# Side-chain swaps in a minibinder for a copper(I)-binding protein

The target was a copper(I)-binding protein from Propionibacteriales.

Target sequence: MLSSRIGRGLAAGLVAVTLPVLAGCSSSGTQVAYTPSDGVWTNHGNLRLRNVVAVAPREGEATLVGTIFNNGSGADALTGVRVPGGQAKVGSGTVPLPARGVAVLGDTTSLGTAVPTTLTGAGLKPGLAVPVTFRFQRAGTVRLDILVVPRRGIWATVPPPGGGPKPRLPSKPLPG

Starting binder: SKAEEIFEQIKAYATLILSGKATVEDLDGLEEDIKLNVKEAVAVVQKIPGLSEKSEEEIAEILEQPVKDILNQ

The two are predicted to dock like this:
């Protein structure tokens, strides 16, 4: 039934002299990470934080992107985000997390309309990790080291802090 | 087995959503934990470059390990 094309391995069987200079600067390494590690993953009580990343259009400011799942039977809320030496604004200040609910931060996806986010701070430089603290009404405080990525490539459509161009969706993120 | 059925169900729904053939509303009727696991699987892989150009078979293959990881946490 399933094609085993993938299992066949296509040992094109050749000896190619690979060019030098693949070391250290093979930025093609981000070509297709099947791994979810591009953003931070963590579990905190009944909350699951997935693909958390800071998308910086320029140094010192970023959109906080990520998805928060509340797998618990009780409601919670994101009540604060803190960046050392900086500031964070997330929605109107509180992001509801109903029981079994999902909150989408920073960048609208098929899972829902994004809550707008803005991070500012000198440590928000592409290529660095920045410790960011999340405060939840019931789950308490979670500190994550979040990668700062430039607003390019797969991140180019993320709305910049302060309200840049709206995301272009090829179609509504599903009609429902 | 029941576990295999749940694994395949999550992978199948996530594949359809990632390929643009289903929506989160199509998950209505599934048990709440299964719905959340489908959504988590989608969230995990949705930013892979070139995803819109991949076949359903390729997307399902990509989802194998993430769905296993989700079910084992």

All structures and outcomes here come from prediction rather than measurement.

## D33Y+L36A+V42H

There was reason to expect much weaker binding from D33Y+L36A+V42H than from the starting design, which remained the reference, meaning the best design so far. On binder helix 3, Asp33 had formed a salt bridge with target Arg100, Leu36 had rested against target Asn71 and Arg100, and Val42 against target Leu111. The variant could not be placed confidently. Losing a charge pair and two nonpolar contacts could explain the decline.

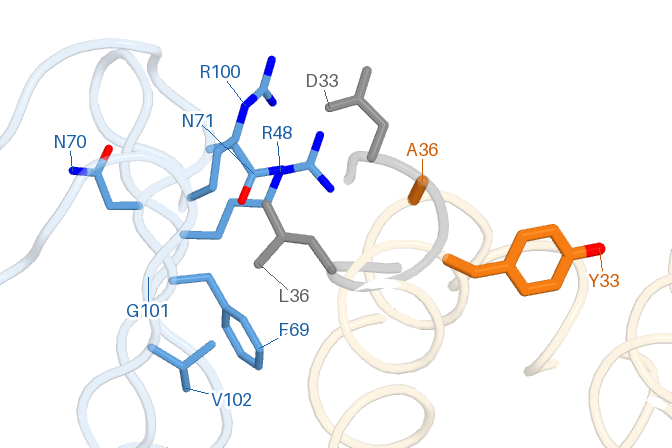
L36A and D33Y on the earlier pose near target Asn71 and Arg100, with old side chains gray, new ones orange and target residues blue. Here and below, any dashes link polar atoms that lie close in one sampled model; the text follows the consensus of the predictions, so the two can differ.

## E32R+V44I

I'd call E32R+V44I a heavy loser in predicted binding. In the reference's helix 3, Glu32 lay against target Arg100, while Val44 touched target Trp41 and made a backbone hydrogen bond to target Asn51. No reliable pose emerged. Facing one arginine with another probably caused repulsion, though the larger isoleucine may also have hurt.

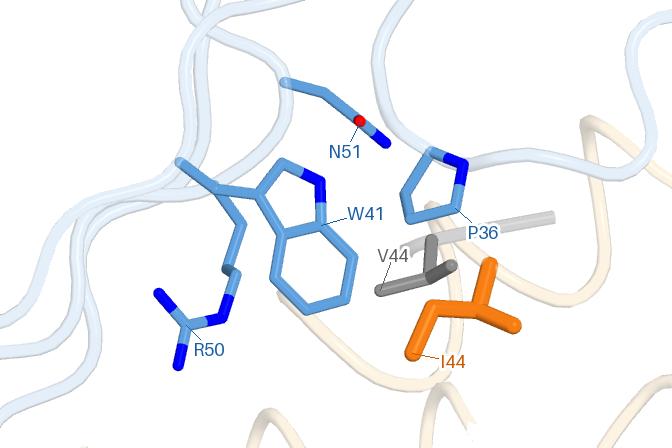
V44I on the earlier pose, near target Trp41, Arg50 and Asn51.

## E25L+L36I+V44A

Our model estimated that E25L+L36I+V44A diminished binding. Binder Glu25, on helix 2, had no consistent partner, so suspicion fell on helix 3. Isoleucine branches closer to the backbone than leucine and may have fitted target Asn71 and Arg100 less well, while alanine offered target Trp41 less surface. The variant's placement was too uncertain to confirm either idea.

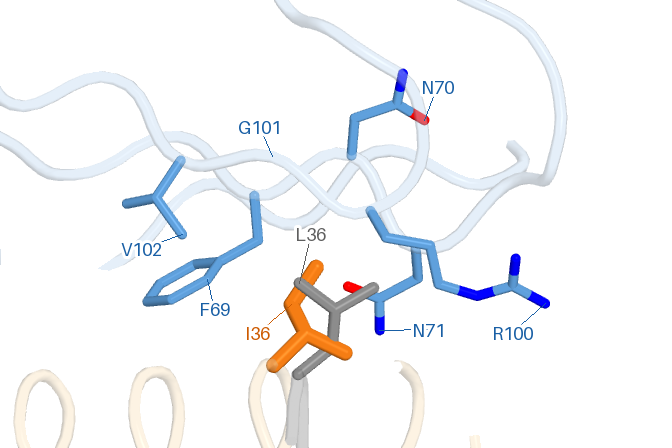
L36I near target Phe69, Asn71 and Arg100.

## D33A+K47R+I70L

So, D33A+K47R+I70L versus the reference: the variant was predicted to bind far more weakly. Alanine removed the charge that had paired with target Arg100. Binder loop residue Lys47 had bridged to target Asp107 and leaned on target Trp155, and arginine kept that charge in a different shape. Binder Ile70, on helix 4, had only grazed target Arg48. Without a dependable pose, the cause stayed open.

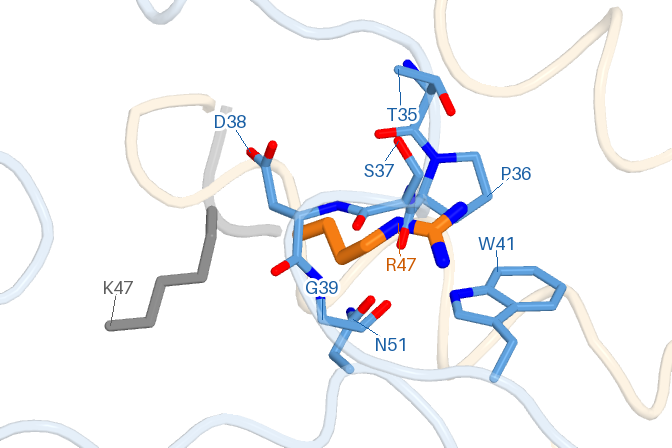
K47R on the earlier pose, near target Ser37, Trp41 and Asn51.

## E58D+I62Q

E58D+I62Q could be expected to weaken binding greatly. On binder helix 4, Glu58 had no lasting target contact and Ile62 merely brushed target Tyr34, yet the variant found no convincing pose. The contacts did not explain this result.

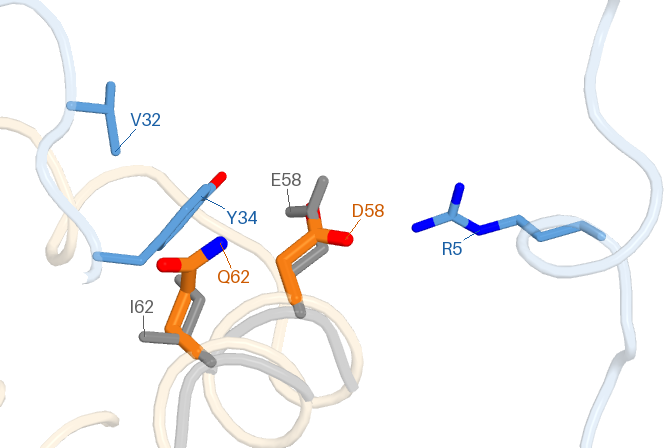
I62Q and E58D on the earlier pose, with target Arg5, Val32 and Tyr34.

## E32D+I48M

On the prediction, I'd call E32D+I48M a big winner, and it became the reference. The shorter Asp32 on binder helix 3 kept a negative charge against target Arg100. In the following binder loop, Ile48 had skimmed target Ala33 and Tyr34, whereas Met48 skimmed target Pro36. Binder Pro49 lost its contact with target Ile154. These modest changes did not account for so large a gain, and neither swap could be credited alone.

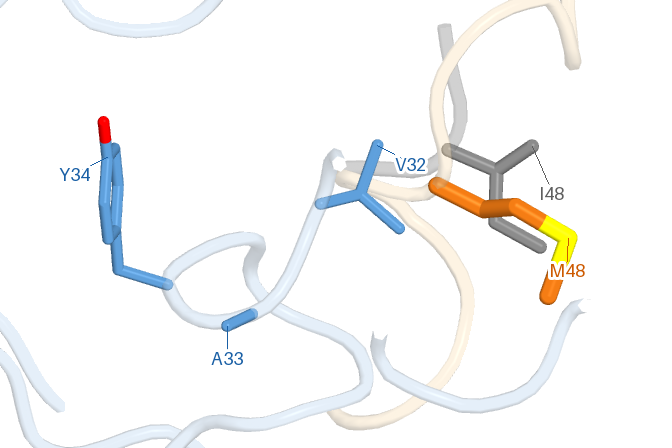
I48M near target Val32, Ala33 and Tyr34.

## G20V+V24L+Q46Y

Our model estimated that G20V+V24L+Q46Y sharply reduced binding relative to the new reference. Binder Val24, on helix 2, had met target Leu111, and binder Gln46, on helix 3, had met target Thr109. Larger side chains may have crowded that target loop, although no trustworthy pose showed it. Binder Gly20 had no regular target contact, but its own loop may have needed glycine's flexibility.

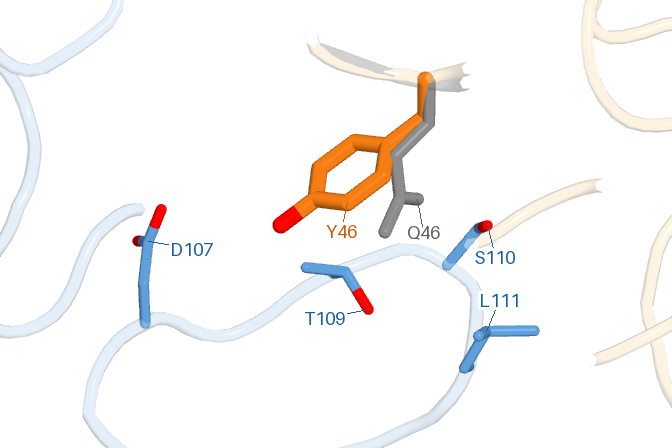
Q46Y on the earlier pose, near target Asp107, Thr109 and Leu111.

## L36Y+E40D+V44I

Set against the reference, L36Y+E40D+V44I came out far weaker in modelled binding. Binder Glu40, on helix 3, had formed salt bridges with target Arg48 and Arg50 and lain against target Phe69. Aspartate keeps the charge but is one carbon shorter, perhaps too short here. Added bulk at binder positions 36 and 44 offered another explanation, and the pose was unresolved.

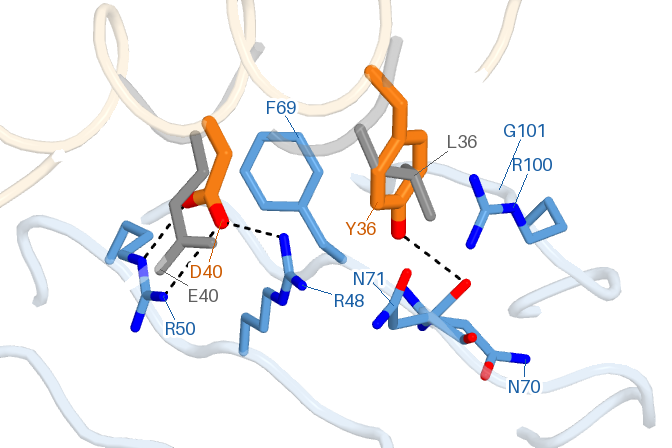
L36Y and E40D near target Arg48, Arg50, Phe69 and Arg100.

## E40Y+V45I+K47L

There was reason to expect that E40Y+V45I+K47L made binding much weaker. Binder Val45, on helix 3, had no stable target partner, but the other swaps removed the charges facing target Arg48, Arg50 and Asp107. Giving up those salt bridges together was a plausible cause, though the variant could not be positioned reliably.

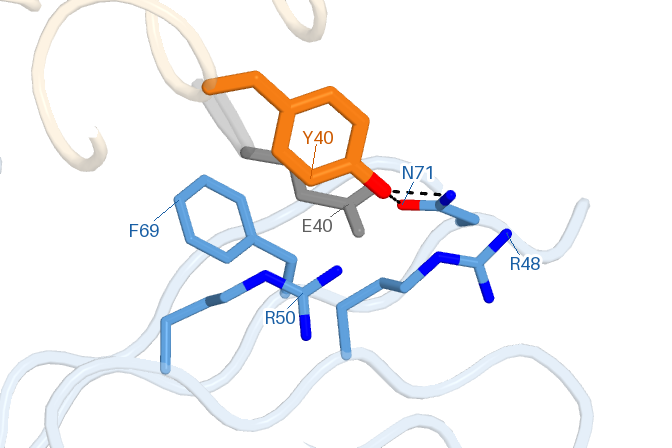
E40Y near target Arg48, Arg50 and Phe69.

## N37D+V42Y+V45Y

I'd call N37D+V42Y+V45Y a loser by a wide predicted margin. All three new residues on binder helix 3 found partners: Asp37 formed a salt bridge with target Arg5, Tyr42 added a hydrogen bond to target Ser110 while still touching Leu111, and Tyr45 met target Tyr34 and Pro36. However, the binder shifted and its Val24 left target Leu111. The bulky tyrosines may have made their contacts at the expense of the overall fit.

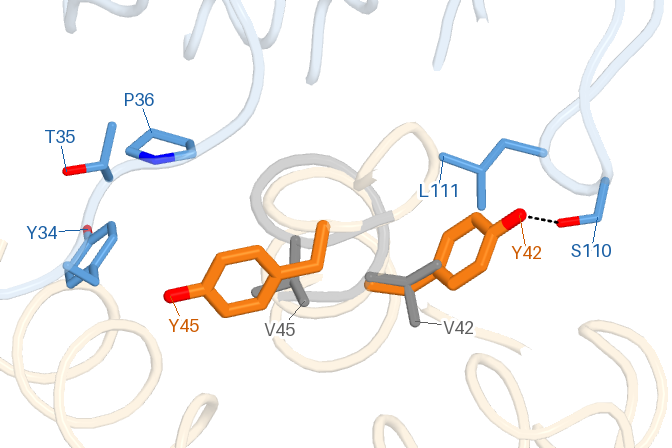
V42Y and V45Y near target Tyr34, Pro36, Ser110 and Leu111, with the old binder laid onto the new pose.

## V24I+I62V

By our model's estimate, V24I+I62V lowered binding. Binder Ile24 touched target Leu111 as valine had, binder Val62 came just within reach of target Tyr34, and binder Pro49 regained target Ile154. Nothing in these contacts explained the decline.

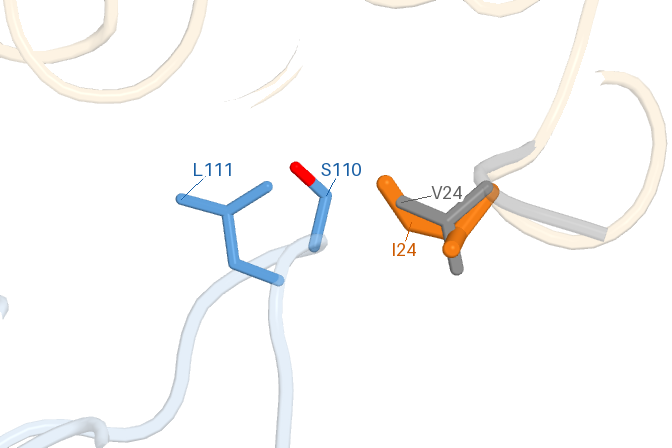
V24I beside target Ser110 and Leu111, with the old binder laid onto the new pose.

## L36F+K39R

So, L36F+K39R versus the reference: the variant's computed binding was weaker. On binder helix 3, Phe36 kept leucine's partners and added target Arg48, Phe69 and Asn70. Where binder Lys39 had touched target Leu111, Arg39 also reached target Phe69 and Val102 and hydrogen-bonded to the backbone of target Arg100. Fitting larger side chains and stripping water from an arginine may have cost more than the extra contacts returned.

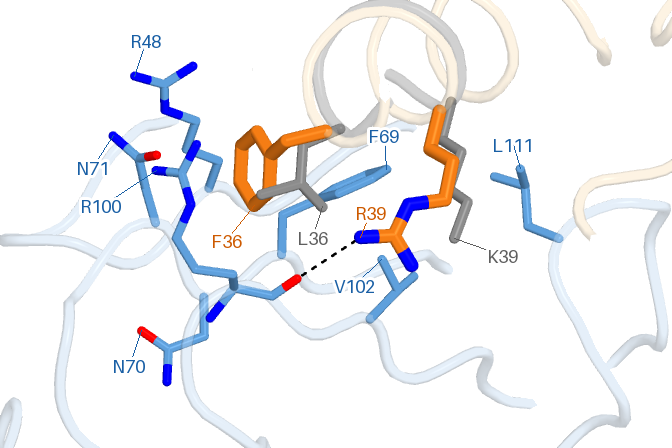
L36F and K39R among target Phe69, Arg100, Val102 and Leu111.

## D32L+L36M

Much weaker binding was to be expected from D32L+L36M. Binder Asp32 and Leu36 had both rested on target Arg100. Leucine at 32 removed a complementary charge, and methionine at 36 brought a more flexible chain. Either could have loosened this patch, but the new pose was too doubtful to tell.

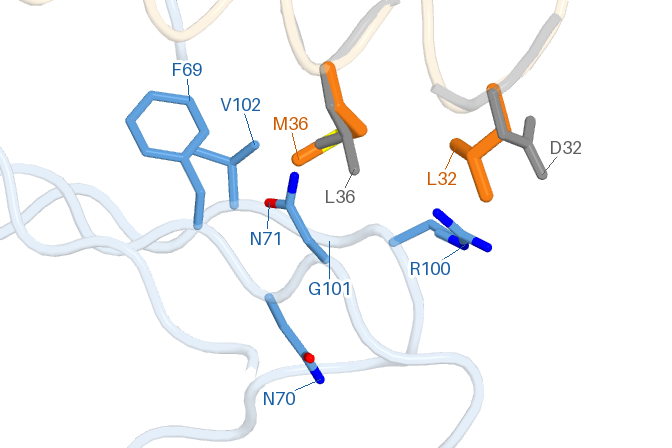
L36M and D32L on the earlier pose, near target Asn71 and Arg100.

## A22F+L36M+V44A

I'd rate A22F+L36M+V44A a major loss for predicted binding. Binder loop residue Ala22 had no persistent target contact, whereas binder Val44 had sat against target Trp41 and Arg50, where alanine may have left a gap. No credible pose emerged. L36M and V44A had each appeared in another losing variant, which cast suspicion on both without isolating either.

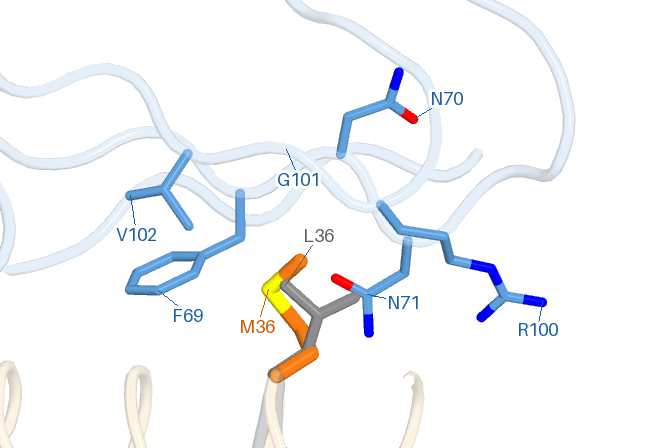
L36M on the earlier pose, near target Phe69, Asn71 and Arg100.

## V24I+K39A+K47Y

Our model estimated that V24I+K39A+K47Y greatly boosted binding, and these swaps were kept. Binder Tyr47 exchanged lysine's salt bridge with target Asp107 for a hydrogen bond, stayed against target Trp155, and added target Asn51 and Val65. A ring tipped with a hydroxyl plausibly suited this partly nonpolar, partly polar site.

Binder Ala39 touched target Phe69 instead of Leu111, while binder Ile24 kept target Leu111 and gained a hydrogen bond between its backbone and that of target Ser110. Binder Pro49 recovered target Ile154, and binder Glu40 lost its packing against target Arg50 but kept the salt bridge. V24I had earlier been part of a losing variant, so any benefit may have depended on context, perhaps room freed by K39A.

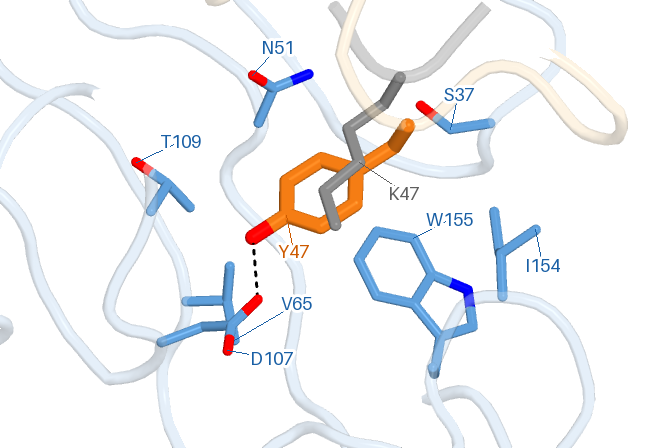
K47Y among target Asn51, Val65, Asp107 and Trp155.

## The final design

The best design carried V24I+E32D+K39A+K47Y+I48M. It was predicted to bind far better than the start, with a confidently modelled interface.

Final binder: SKAEEIFEQIKAYATLILSGKATIEDLDGLEDDIKLNVAEAVAVVQYMPGLSEKSEEEIAEILEQPVKDILNQ

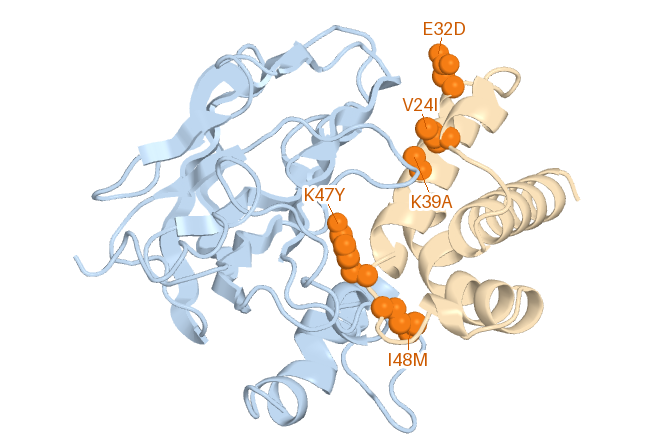
The whole final complex, with the target pale blue, the binder pale orange and side chains that differ from the start as orange spheres.

## What this target wants from a binder

The predictions favored an interface built on binder helix 3, with acids facing the target's arginines: Asp32 and Asp33 at target Arg100, and Glu40 at target Arg48 and Arg50. Around these, they favored small or medium nonpolar binder residues: Leu36 against target Asn71 and Arg100, Ala39 and Ala43 against target Phe69, Val42 against target Leu111, and Val44, which ended up against target Tyr34.

Beyond that helix, the favored binder placed Ile24 at target Ser110 and Leu111, Tyr47 at target Asp107 and Trp155, and the nonpolar Met48 and Pro49 at target Pro36. Its helix 4 met target Tyr34, and its terminal Gln73 hydrogen-bonded to target Asn43 and Arg50.

The predictions disfavored variants that removed those binder acids, shortened Glu40, replaced Leu36 or Val44, or put aromatic rings on helix 3, even when contacts increased. Because every swap came with others, these preferences are inferences from combinations, and none was established for a single position.